User: The target is a type II toxin-antitoxin system RelE/ParE family toxin from Collinsella.

Target sequence: MRFHVQETEAALEDLREALAYLNYSAGGSSASKHVLEAYEKAIGLLETMPDGFPLATDPLISSLGYRWIAVASYIAVYTVDRECGVVYIERIFRKSRNWRALLGA

Starting minibinder: DEEELEEELEELKAAARELVVVAKERSDLSNAETVRLLNIIIDYRSVVRRVAFSGGESSKKKIKKIKKIKKKIKKVLKKYR

Computed backbone of the complex, before any changes:
Amino acid sequence: MRFHVQETEAALEDLREALAYLNYSAGGSSASKHVLEAYEKAIGLLETMPDGFPLATDPLISSLGYRWIAVASYIAVYTVDRECGVVYIERIFRKSRNWRALLGA
Amino acid sequence: DEEELEEELEELKAAARELVVVAKERSDLSNAETVRLLNIIIDYRSVVRRVAFSGGESSKKKIKKIKKIKKKIKKVLKKYR
């Protein structure tokens, strides 16, 4: 069964900020292209095996069903609505960020 | 019209696929050009999301949104052939 992967508005803004940051940083357009490629691969994996990636390690966040997948130097935090067949990408963070601030506005 | 909406969505997806290829494959883009293309790709995803989640909105309004972003993508694609 194939899931539909859809970003939240927050995730889309996170992605916009990430790609802009990379494009104007030391890595330039090569870094932003690399992240875009990794992101597309992550979407494909989530479409077919959304349960194949770890739950968040924080017990409260994990109990809400939040999982994560690596996207090059970033992570995509997502949830799965199996009844509707949808994967929601909730946020996109740099790997170096501490998870304790996740999903807070 | 539901049939027209589906057709417009397919045309939008095809145009967006071409734009993603340009953003990924061209090695001659400046940083500013790359950011512009990436922002348009993200705008495309936002339109798809809004069309999918606007259950009370008429098909005519949805088609108008699709045509607007499709026109923007096609205009940019002409620059890169």
């Amino acid at each position: 069964m194939r899931f539909h992967v859809q970003e939240t508005e927050a995730a889309l803004e996170d992605l916009r900020e990430a790609l802009a940051y990379l494009n104007y940083s030391a890595g330039g357009s090569s870094a932003s292209k690399h992240v875009l490629e990794a992101y597309e691969k992550a979407i494909g994996l989530l479409e077919t095996m959304p349960d194949g990636f770890p739950l968040a390690t924080d017990p409260l966040i994990s109990s809400l069903g939040y999982r994560w997948i690596a996207v090059a130097s970033y992570i995509a935090v997502y949830t799965v609505d199996r009844e509707c067949g949808v994967v929601y990408i909730e946020r996109i963070f740099r790997k170096s960020r501490n998870w304790r601030a996740l999903l807070g506005a | 019209d539901e049939e027209e909406l589906e057709e417009e969505l397919e045309e939008l997806k095809a145009a967006a696929r071409e734009l993603v290829v340009v953003a990924k494959e061209r090695s001659d883009l400046s940083n500013a050009e790359t950011v512009r293309l990436l922002n348009i790709i993200i705008d495309y995803r936002s339109v798809v999301r809004r069309v999918a989640f606007s259950g009370g909105e008429s098909s005519k309004k949805k088609i108008k949104k699709i045509k607007k972003i499709k026109k923007k993508i096609k205009k940019v694609l002409k620059k890169y052939r």

Reply: All structures and outcomes here come from computational prediction, with no experimental check.

User: What does I42V do?

Reply: It scores level with the starting design, which remains the incumbent. Neither is placed reliably on the target, so shortening this side chain in the binder's second helix reveals little.

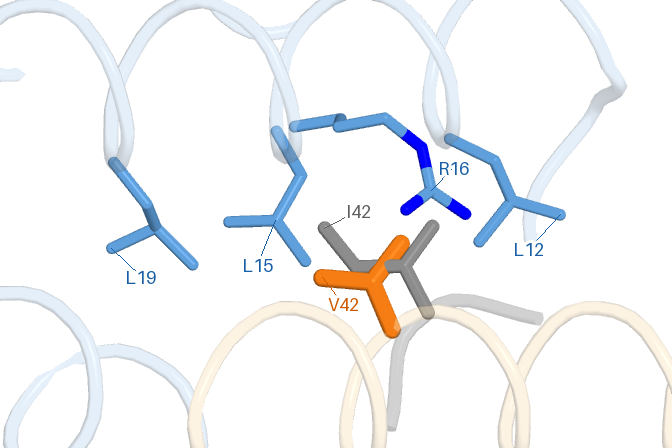
I42V near target Leu12, Leu15, Arg16 and Leu19, with the old side chain gray, the new one orange and target residues blue. Here and below, any dashes link polar atoms that lie close in one sampled model; only those that persist from model to model count as bonds in the text.

User: And R49K, on the same helix?

Reply: It is expected to reduce affinity and is dropped. The positive charge survives, but with both binding modes uncertain, contacts offer no explanation.

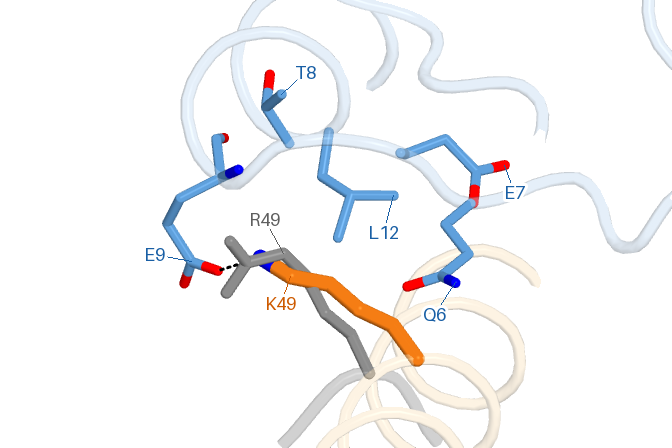
R49K beside target residues Gln6 to Glu9 and Leu12.

User: What about A23E + D43L + R49Y?

Reply: This mutant scores below the incumbent. The first helix gains an acid and the second trades charges for hydrophobic bulk, but placement remains unresolved and no mutation can be singled out.

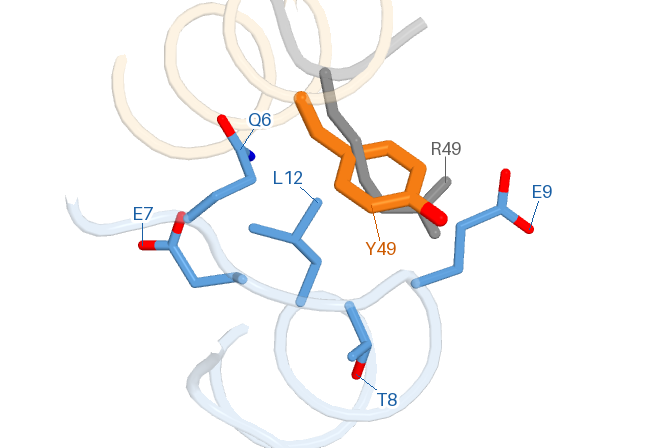
R49Y with target Gln6, Glu7, Glu9 and Leu12.

User: How does S46K fare?

Reply: It is predicted to stabilize the complex and becomes the incumbent. A defined binding mode appears, with the binder's second helix along the target helix bearing Leu12 and Arg16. Binder Lys46 sits near the like charge of target Arg16, so its own contact does not explain the gain.

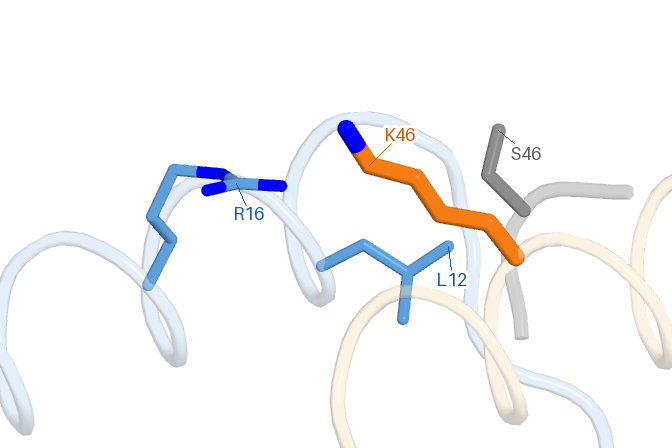
S46K near target Leu12 and Arg16.

User: What does I42V do in this background?

Reply: Now it is predicted to be damaging. The incumbent's Ile42 rests against target Leu15, Arg16 and Leu19, whereas the mutant has no dependable placement. Valine is one carbon smaller and probably fills this largely hydrophobic patch less well.

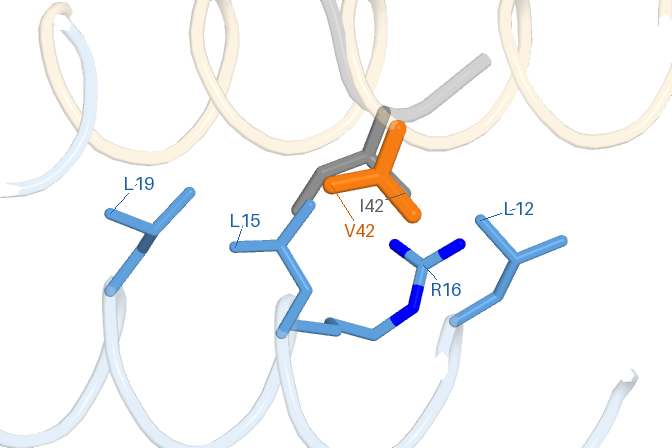
I42V facing target Leu15, Arg16 and Leu19.

User: Next is N31Y + N39F + R49H.

Reply: It scores far below the incumbent, and the binding mode becomes uncertain. In the incumbent, the backbone of Asn31 hydrogen-bonds to target Asn23, Asn39 grazes target Arg16, and Arg49 bonds to the backbone of target Glu7 while covering Thr8, Glu9 and Leu12. Any of the new rings could be responsible.

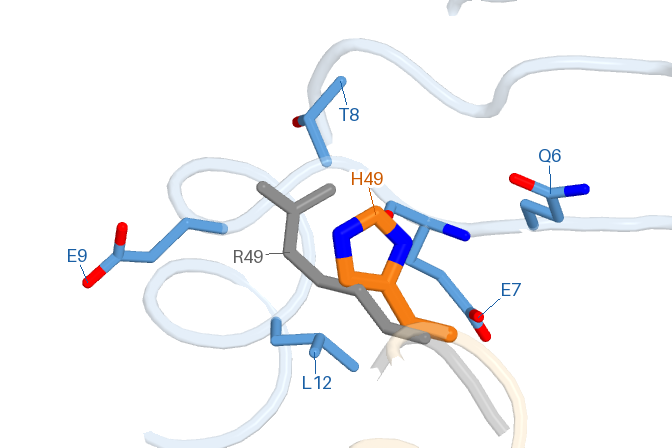
R49H, overlaid on the earlier design's pose, near target Glu7, Thr8, Glu9 and Leu12.

User: And K13L + N31E + A52F?

Reply: These are expected to reduce affinity sharply, leaving no trustworthy pose. Leucine cannot keep binder Lys13's salt bridge to target Glu47. The mutant also adds charge beside target Asn23 and bulk where binder Ala52 meets target Gln6, so the cause is unresolved.

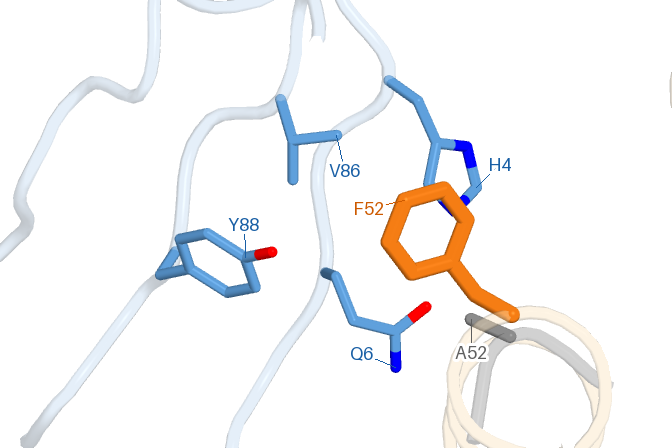
A52F near target His4, Gln6 and Tyr88.

User: What happens with R45K?

Reply: It is predicted to destabilize the complex, and its placement is unclear. Binder Arg45 forms a salt bridge with target Glu7, hydrogen-bonds to the backbone of Val5 and touches Ile43. In this background, lysine may be unable to replace arginine's broad hydrogen-bonding group.

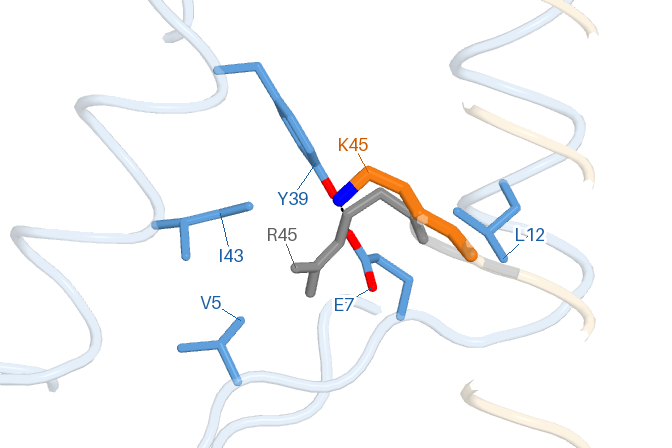
R45K among target Val5, Glu7 and Ile43.

User: How about E10L + N39L + Y44F?

Reply: The set is predicted to be highly damaging, with no reliable pose. It removes binder Glu10's salt bridge to target Arg2 and puts leucine near the target's charged Arg16. Either could matter, while binder Tyr44 has no consistent target contact to lose.

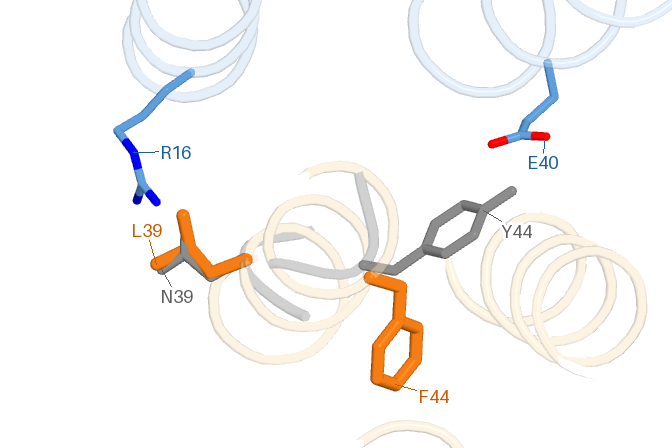
N39L + Y44F, overlaid on the earlier design's pose, with target Arg16 and Glu40.

User: What of N31Q alone?

Reply: It is predicted to be tolerated, without displacing the incumbent. Binder Gln31 hydrogen-bonds to the backbone of target Asn23 and reaches Tyr24, while binder Ile42 loses touch with target Arg16. The changes may offset each other.

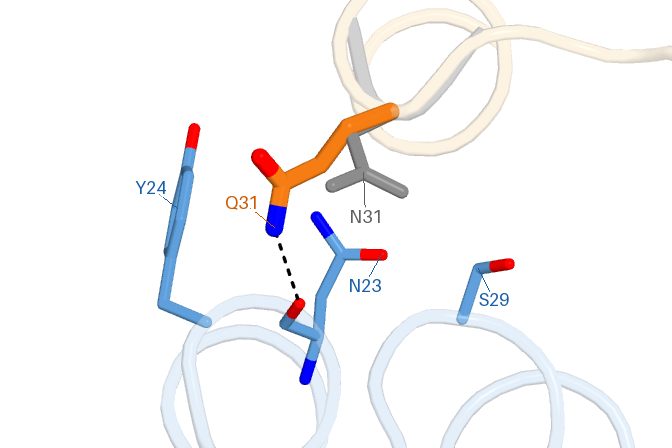
N31Q beside target Asn23, Tyr24 and Ser29.

User: And K24I, in the first helix?

Reply: It is expected to enhance affinity and is carried forward. Binder Lys24 makes a salt bridge with target Glu37; isoleucine gives that up but lies against both Glu37 and Leu36. Covering the leucine plausibly outweighs an exposed ion pair, even though binder Lys13 also loses its bridge to target Glu47.

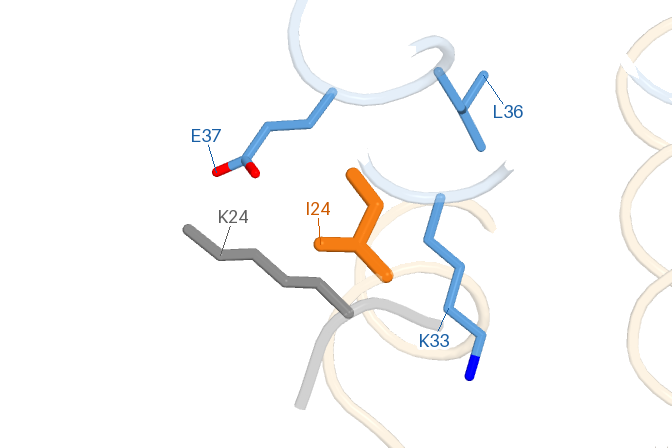
K24I with target Lys33, Leu36 and Glu37.

User: What does V35L + R36F + R49M do?

Reply: It scores far above the incumbent and replaces it. At binder position 35, leucine touches target Ala20 and Tyr24, where valine meets Asn23 and Tyr24. Binder Met49 gives up arginine's salt bridge to target Glu9 but reaches Leu12, and binder Lys46 and Arg50 now pair with Glu9. Neither residue at binder position 36 holds a target contact. Better hydrophobic coverage with rearranged charge pairs is a likely reason, though the credit belongs to the set.

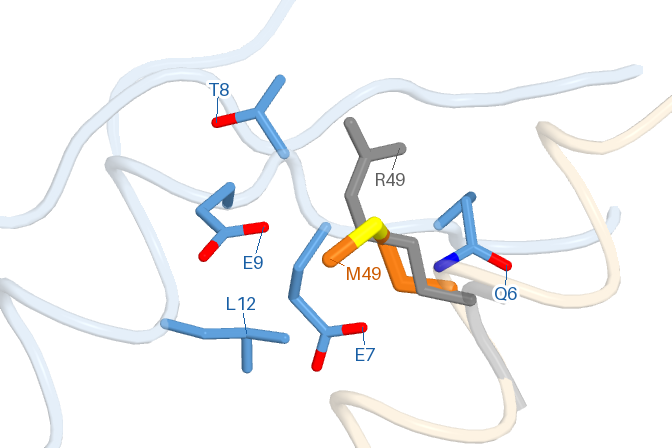
R49M near target Gln6, Glu9 and Leu12.

User: Then S27D + N31Q + R45K?

Reply: This combination is predicted to be advantageous and is the new incumbent. Binder Lys45 bridges to target Glu40 as well as Glu7, whereas arginine pairs only with Glu7. Binder Gln31 adds a hydrogen bond to the backbone of target Asn23 but loses asparagine's contacts with Tyr24 and Ser29. In the binder's loop, Asp27 only skims target Lys33, as serine does.

R45K alone scores lower earlier, so context seems to matter: arginine's bond to target Val5 is already gone here. No mutation is isolated, however.

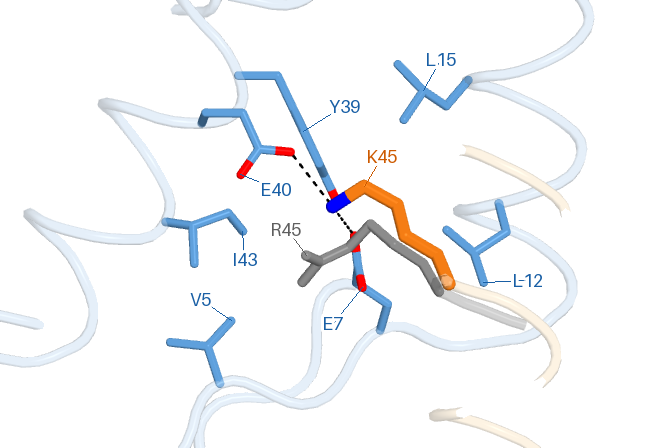
R45K with target Glu7, Leu12 and Glu40.

User: How does T34R + L35N + A52Y compare?

Reply: It scores about even, so the incumbent stays. Binder Tyr52 extends from target Gln6 to His4 and hydrogen-bonds to Tyr88. Binder Arg34 touches more of the target than threonine but approaches its positive Lys33, and binder Asn35 loses target Ala20. Gains and losses may cancel.

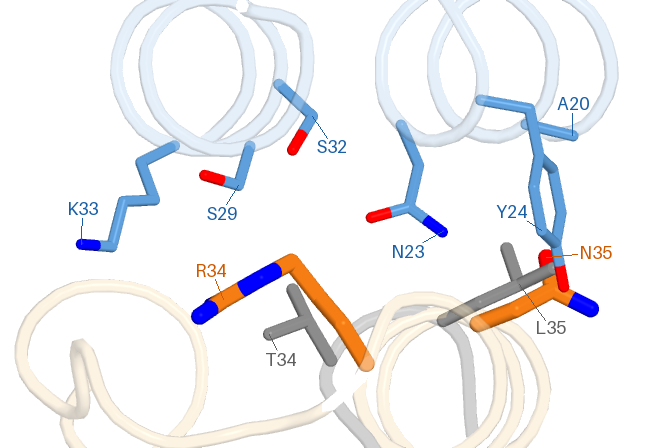
T34R + L35N near target Ala20, Tyr24, Ser29 and Lys33.

User: And L35F?

Reply: It is expected to leave affinity essentially unchanged and is not adopted. The ring keeps leucine's contacts with target Ala20 and Tyr24 and adds Asn23, suggesting room for bulk but no reward.

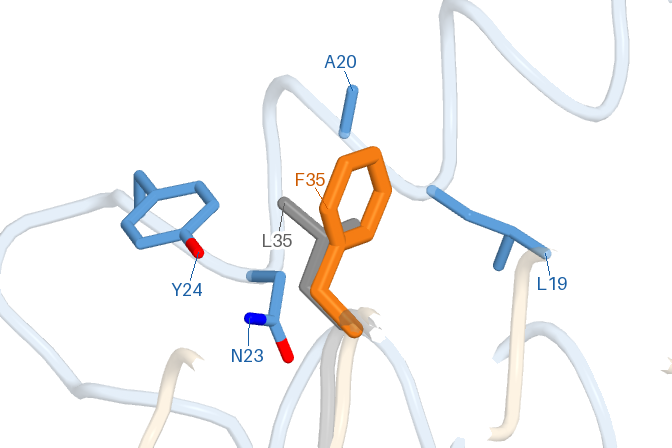
L35F against target Ala20, Asn23 and Tyr24.

User: What about L38I?

Reply: The swap is predicted to be neutral, and leucine stays. Both isomers lean on target Leu19, which seems indifferent to their branching.

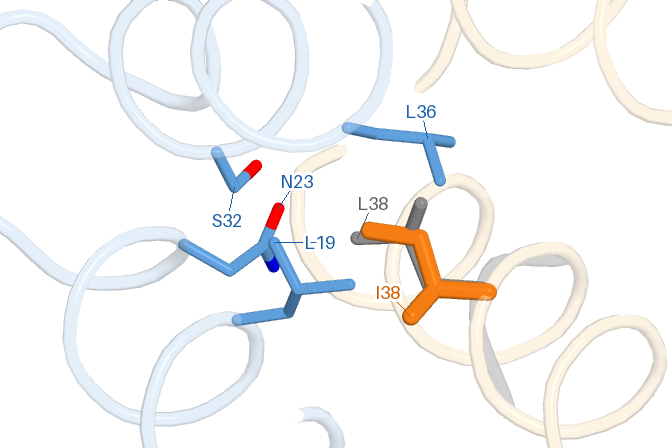
L38I next to target Leu19 and Leu36.

User: What comes of R26H + N39D + A52R?

Reply: It is predicted to destabilize the complex greatly. Binder His26 keeps the backbone hydrogen bond to target Lys33, binder Asp39 turns a hydrogen bond with target Arg16 into a salt bridge, and binder Arg52 meets target His4 instead of Gln6. Binder Lys45 no longer lies against target Glu7, but these changes hardly account for so large a drop.

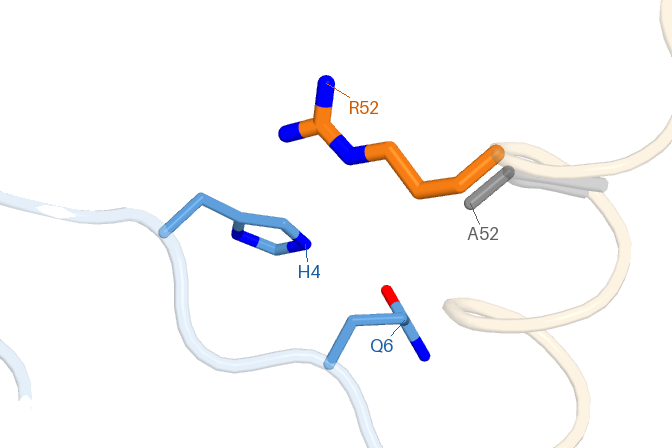
A52R near target His4 and Gln6.

User: And A23V + Q31R + M49E?

Reply: It scores far below the incumbent. The binder shifts, and none of the new residues holds a target contact. Binder Gln31's bonds to target Asn23 and binder Met49's contacts with target Thr8, Glu9 and Leu12 disappear, as does binder Arg50's bridge to Glu9. Repulsion between binder Glu49 and target Glu9 may contribute, though it is not tested alone.

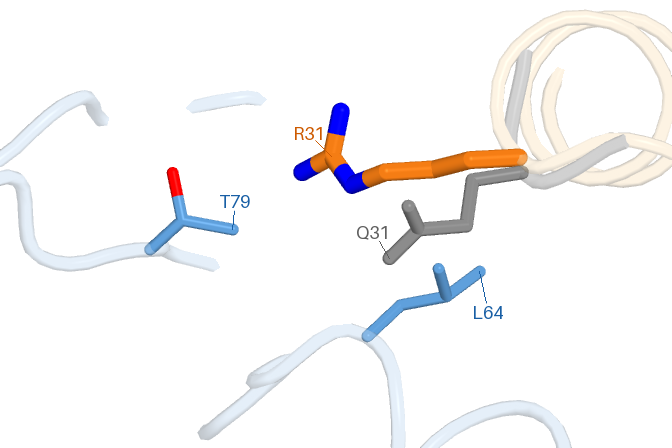
Q31R, with the old binder overlaid on the new pose, near target Leu64 and Thr79.

User: Which design is best overall, and what does this target want?

Reply: The best carries K24I + S27D + N31Q + V35L + R36F + R45K + S46K + R49M. It scores far above the start, with a confidently predicted interface.

Final sequence: DEEELEEELEELKAAARELVVVAIERDDLSQAETLFLLNIIIDYKKVVMRVAFSGGESSKKKIKKIKKIKKKIKKVLKKYR

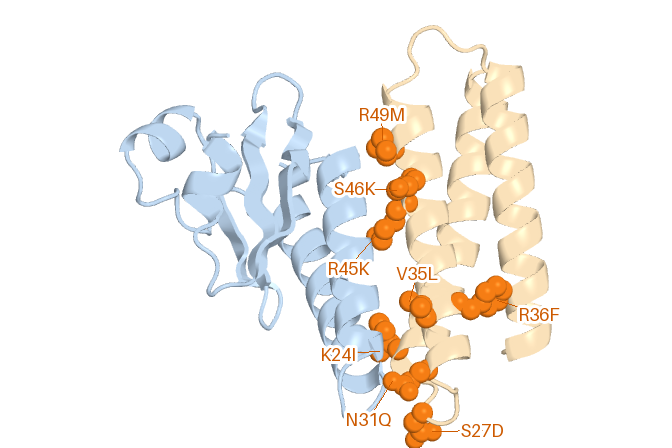
The final complex, with the target pale blue, the binder pale orange and side chains that differ from the start as orange spheres.

The predictions favor a hydrophobic stripe along the binder's second helix: Leu35 on target Ala20 and Tyr24, Leu38 on Leu19, Ile42 on Leu15 and Arg16, Met49 on Leu12, and Phe53 on Gln6 and Tyr88. From the first helix, Ile24 covers target Leu36. Binder positions 35 and 38 allow some variation, while 42 prefers isoleucine to valine.

Around that stripe, they favor complementary polar groups. Binder Lys45 pairs with target Glu7 and Glu40, Lys46 with Glu9 and Glu13, and Arg50 with Glu9. Binder Asn39 and Asp43 engage target Arg16, and a neutral amide at binder position 31 suits target Asn23.

They argue against shrinking binder Ile42 and, more tentatively because the mutations come in groups, against replacing Asn39, putting a charge or ring at 31, or placing an acid at 49. Extra contacts, even a new salt bridge, do not by themselves ensure higher predicted affinity.